User: The target is a bacterial ferredoxin: MQEQLVKISEKMFECQRVCNECFDACLKEDNVQMMAECIRLDRECADICAFASTAITRESALSTDLISLCATICQACGKECEKHEHDHCQRCAKVCLECAELCRNYA

The starting design is a 63-residue minibinder: MNLAEKYKGKGMTLPELIDLLSDVLDHEAALRATDDPEEIKELKENIDWGKAESRKRMKIFMQ

How does it sit on the target?

Model: Every structure and binding outcome here is computed, not measured. The binder uses its second and third helices. From helix 2, L14, I18, L21 and L25 cover a target surface that includes I48, F51, A55 and I73, while D26 pairs with target R58, and E28 hydrogen-bonds to the target's S60 and A61 loop. From helix 3, K51, R55, M58, F61 and M62 lie along target L62, D65, L66 and L69. Each variant is compared with the parent, meaning the best design so far.

User: Judge the variant with L to A at position 14: does binding drop?

Model: Yes, predicted binding drops. Binder L14 rests against target E44 and I73, whereas alanine only grazes E44. It is probably too short to fill that space, so the parent keeps leucine.

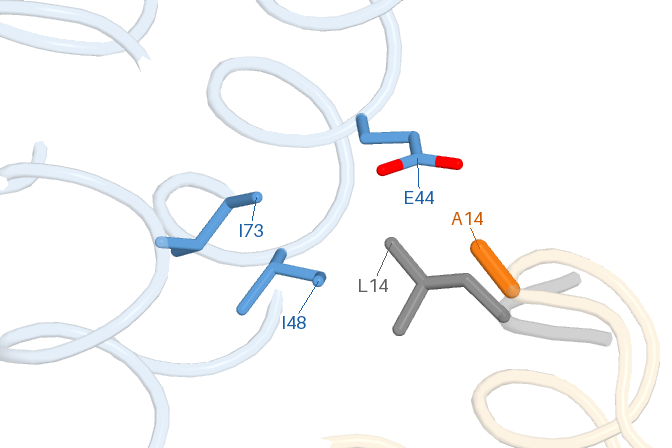
L to A at position 14, with the old side chain gray, the new one orange, and target E44, I48 and I73 blue. In every panel, a dashed line is a polar contact in that particular model; only those that persist from model to model count as bonds in the text.

User: After L to K at position 17, does the binder attach better?

Model: No, it is predicted to attach far less well. Binder L17, in helix 2, only brushes target L69, and with lysine the binder has no reliable placement on the target. That slight contact cannot explain the loss, but leucine may support the binder's own fold in a way a charged residue cannot.

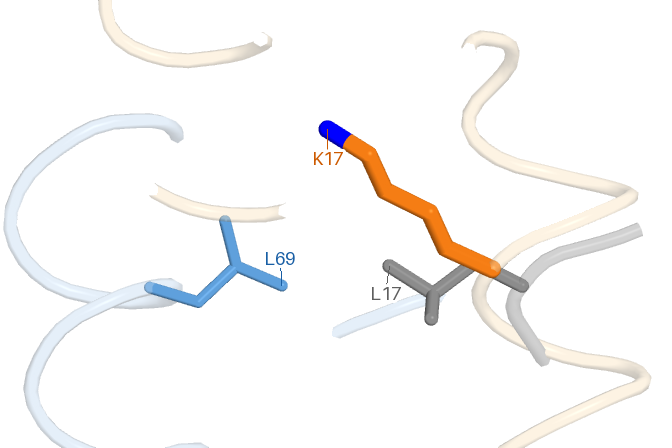
L to K at position 17, with target L69.

User: Does the variant with L to F at position 25 hold on more tightly?

Model: Seemingly not; its modelled grip loosens. Binder L25 fits among target F51, A55, R58 and S60. Phenylalanine keeps three of these but loses R58, while binder V24 leaves target L62 and binder E28 loses its hydrogen bond to S60. The bulky ring may push its neighbours out of place.

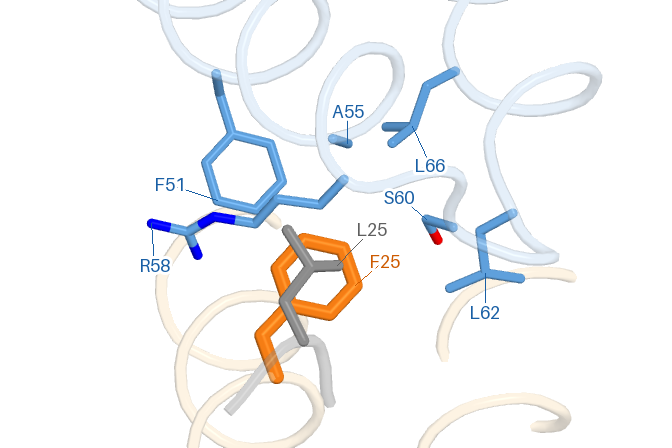
L to F at position 25, with target F51, A55, R58, S60, L62 and L66.

User: Judge K to I at position 51: does binding drop?

Model: No, predicted binding climbs sharply. Binder K51, in helix 3, lies against target A61 and L62, and isoleucine touches only L62. No added contact explains the gain, but a nonpolar side chain plausibly suits this greasy spot better than a charge that needs water. This variant becomes the parent.

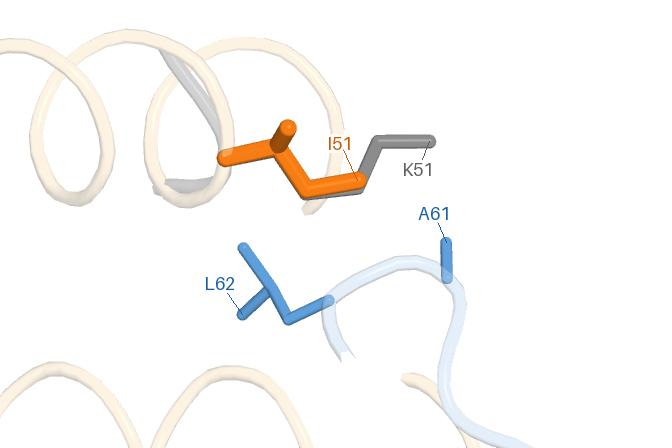
K to I at position 51, with target A61 and L62.

User: Could you say whether the binder attaches better after L to M at position 21?

Model: Yes, it is expected to attach better. Binder L21 meets target F51 and L66 in the parent, and methionine keeps both while also reaching L62. Its longer, flexible chain seems to fill this hydrophobic patch more fully. Binder L14, S22 and F61 also gain contacts with target I48, F51 and L69, respectively. The parent now carries M21 and I51.

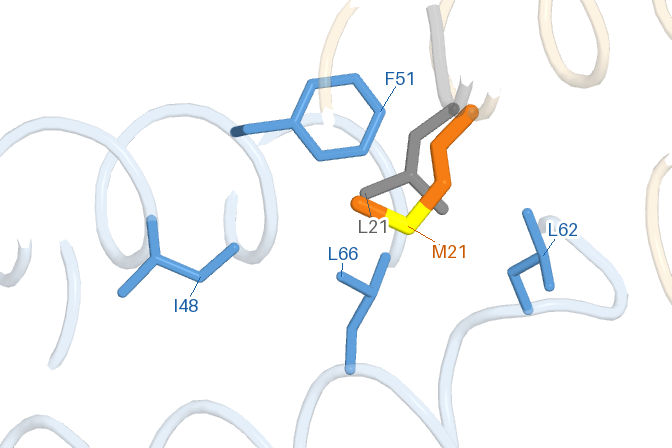
L to M at position 21, with target I48, F51, L62 and L66.

User: Does L to E at position 25 give a tighter hold?

Model: Seemingly not; the predicted grip loosens greatly. Of leucine's target partners, glutamate retains only A55. Binder D26 also loses its salt bridge to target R58, and binder S22 and V24 lose their packing. Despite the nearby arginine, a negative charge appears costly in this partly nonpolar site.

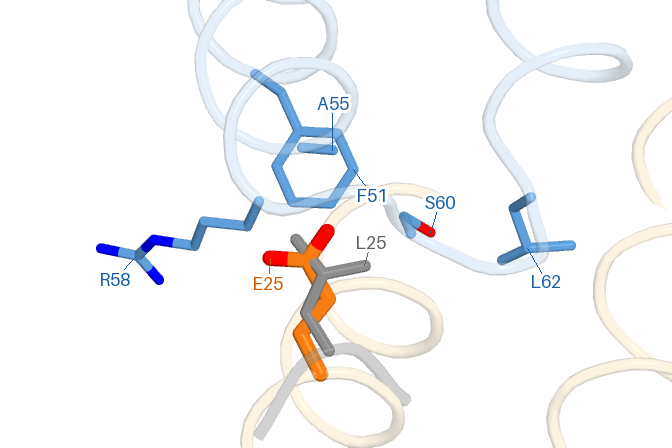
L to E at position 25, with target F51, A55, R58, S60 and L62.

User: Judge S to A at position 22: does binding drop?

Model: No, it holds steady in the prediction. Both side chains lean on target F51 from helix 2, which suggests the hydroxyl adds little. The parent keeps serine.

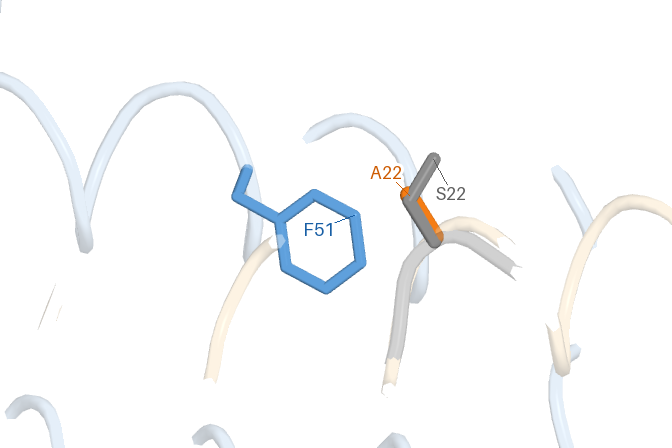
S to A at position 22, with target F51.

User: After L to M at position 25, does the binder attach better than before?

Model: No, modelled attachment is about as before. Methionine preserves leucine's contacts, including the backbone hydrogen bond to target R58, and adds target T54, while binder I18 slips off target I48. The site seems to accept a nonpolar chain of roughly leucine's size more readily than a ring or a charge. L25 stays.

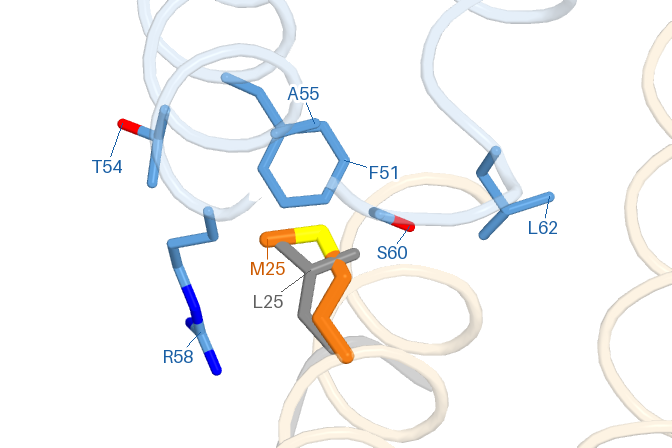
L to M at position 25, with target F51, T54, A55, R58, S60 and L62.

User: Does the variant with F to I at position 61 hold on more tightly?

Model: Seemingly not; its computed grip stays similar. Binder F61, near the end of helix 3, covers target L69 and I73, whereas isoleucine hardly reaches L69. Binder M58 picks up that leucine, which may compensate, or the ring may simply contribute little. The parent is unchanged.

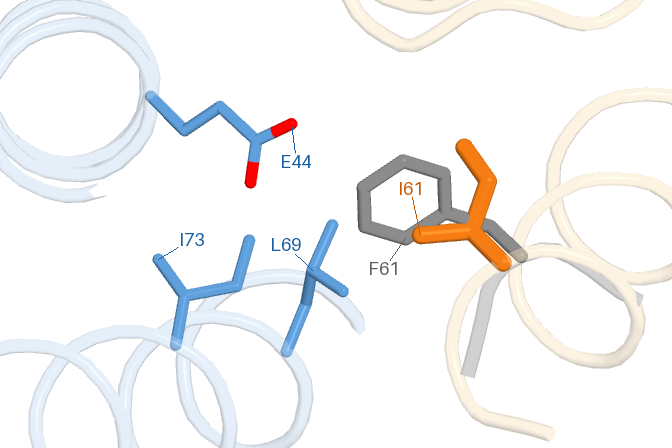
F to I at position 61, with target E44, L69 and I73.

User: Judge F to K at position 61: does binding drop?

Model: No, predicted binding holds steady. Lysine gives up the ring's contacts with target L69 and I73 and forms a salt bridge with target E44. This position apparently tolerates quite different chemistry, and F61 stays.

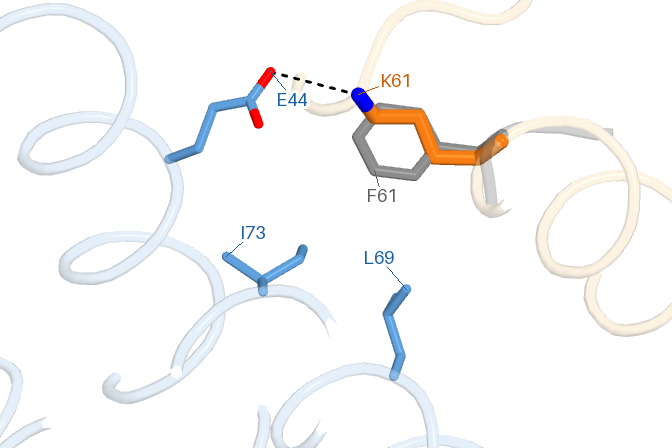
F to K at position 61, with target E44, L69 and I73.

User: Could you say whether G to A at position 50 makes the binder attach better?

Model: No, it is expected to attach about as before. Neither residue makes lasting contact with the target from this spot in helix 3. Alanine generally favors helices, but no benefit shows here, and binder S22 and D26 lose their contacts with target F51 and R58. The parent keeps glycine.

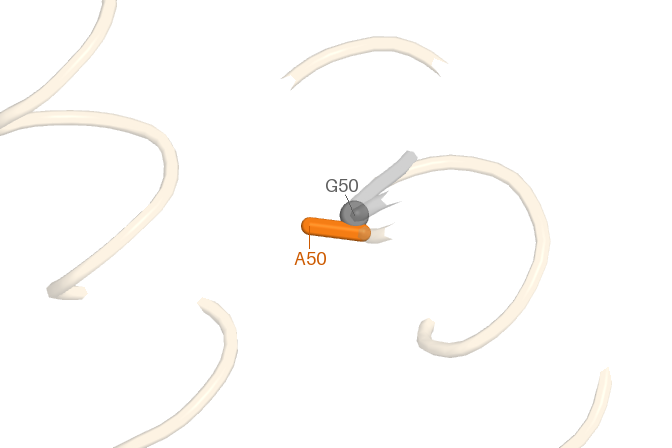
G to A at position 50, with no target residue near enough to draw.

User: Does D to T at position 26 tighten the hold?

Model: Seemingly not; the modelled grip stays similar. Binder D26 forms a salt bridge with target R58, while threonine finds no steady partner, and binder L25 also loses touch with R58. The charge pair may be worth little because water competes for both partners. The change is not kept.

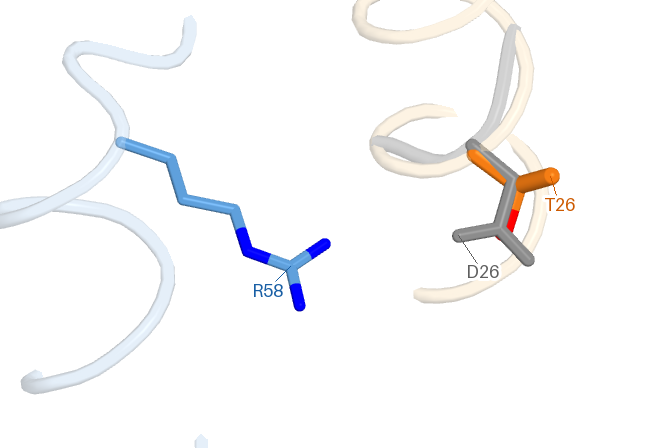
D to T at position 26, with target R58.

User: Judge R to K at position 55: does binding drop?

Model: No, computed binding holds steady. Binder R55 both lies against target D65 and forms a salt bridge with it. Lysine keeps only the packing, so this bridge also looks dispensable. R55 remains in the parent.

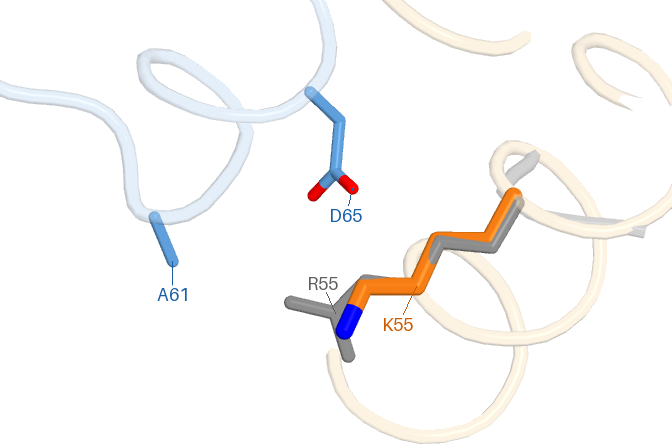
R to K at position 55, with target A61 and D65.

User: After V to A at position 24, does the binder attach better?

Model: No, it is predicted to attach less well. Binder V24 touches target L62 from helix 2, but alanine makes no stable contact, and neighbouring L25 lets go of target R58. Helix 3 gains contacts, including S54 with target L62, yet these apparently cannot replace valine's nonpolar cover.

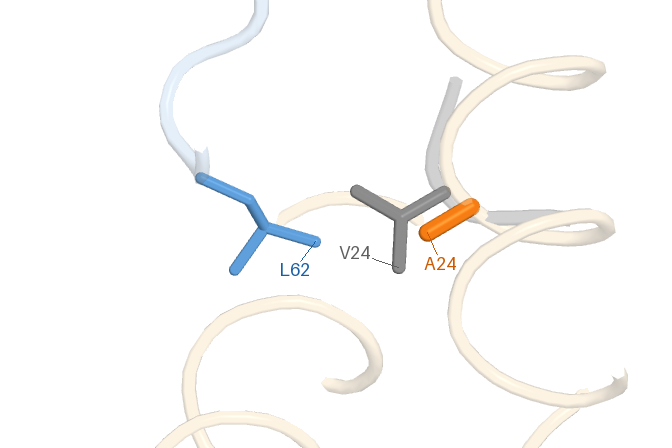
V to A at position 24, with target L62.

User: Does the variant with E to P at position 28 hold on more tightly?

Model: Seemingly not; its predicted grip is far looser. Binder E28 hydrogen-bonds to target S60 and the backbone of A61. Proline does neither, and binder V24 and L25 lose contacts too. Proline may also distort helix 2, so the lost bonds need not be the whole cause.

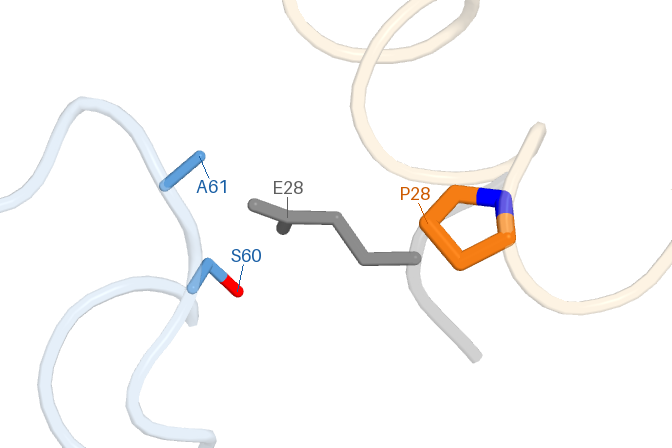
E to P at position 28, with target S60 and A61.

User: Judge R to H at position 55: does binding drop?

Model: No, modelled binding holds steady. Histidine stays against target D65 and replaces the salt bridge with a hydrogen bond. As with lysine, another polar side chain seems sufficient, and the parent is unchanged.

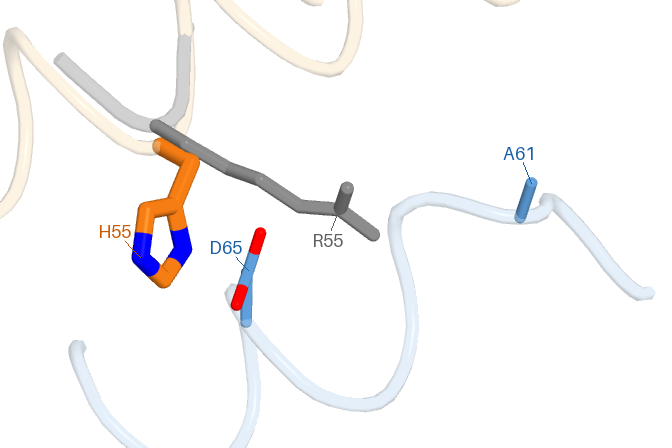
R to H at position 55, with target A61 and D65.

User: Which design ranks best overall?

Model: It combines K to I at position 51 with L to M at position 21. It is predicted to bind far better than the start, with a confidently modelled interface.

Its sequence is: MNLAEKYKGKGMTLPELIDLMSDVLDHEAALRATDDPEEIKELKENIDWGIAESRKRMKIFMQ

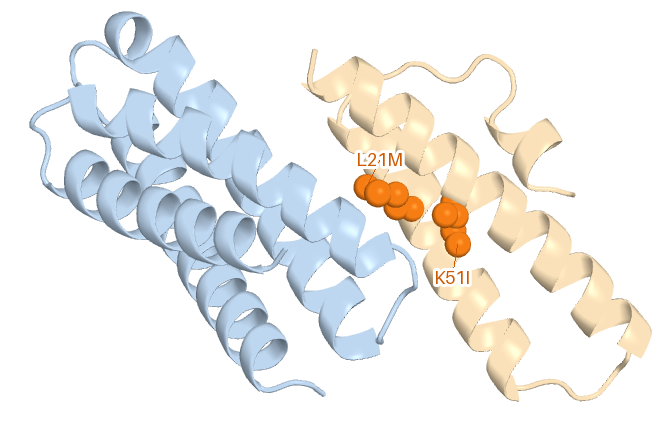
The final complex, with the target pale blue, the binder pale orange, and the changed side chains M21 and I51 as orange spheres.

User: What does this target want from a binder?

Model: The predictions favor nonpolar cover over target I48, F51, L62, L66 and I73. On the binder, that means leucine at 14, methionine at 21, valine at 24, leucine or methionine at 25, and isoleucine at 51, along with E28 hydrogen-bonding to the target's S60 and A61 loop. Binder I18, M58 and M62 also sit in the interface but are not varied here. Positions 22, 26, 50, 55 and 61 tolerate the changes tried, and the salt bridges to target R58 and D65 each appear optional.

The predictions argue against shrinking binder position 14 or 24 to alanine, placing lysine at 17 or 51, putting phenylalanine or glutamate at 25, and introducing proline at 28.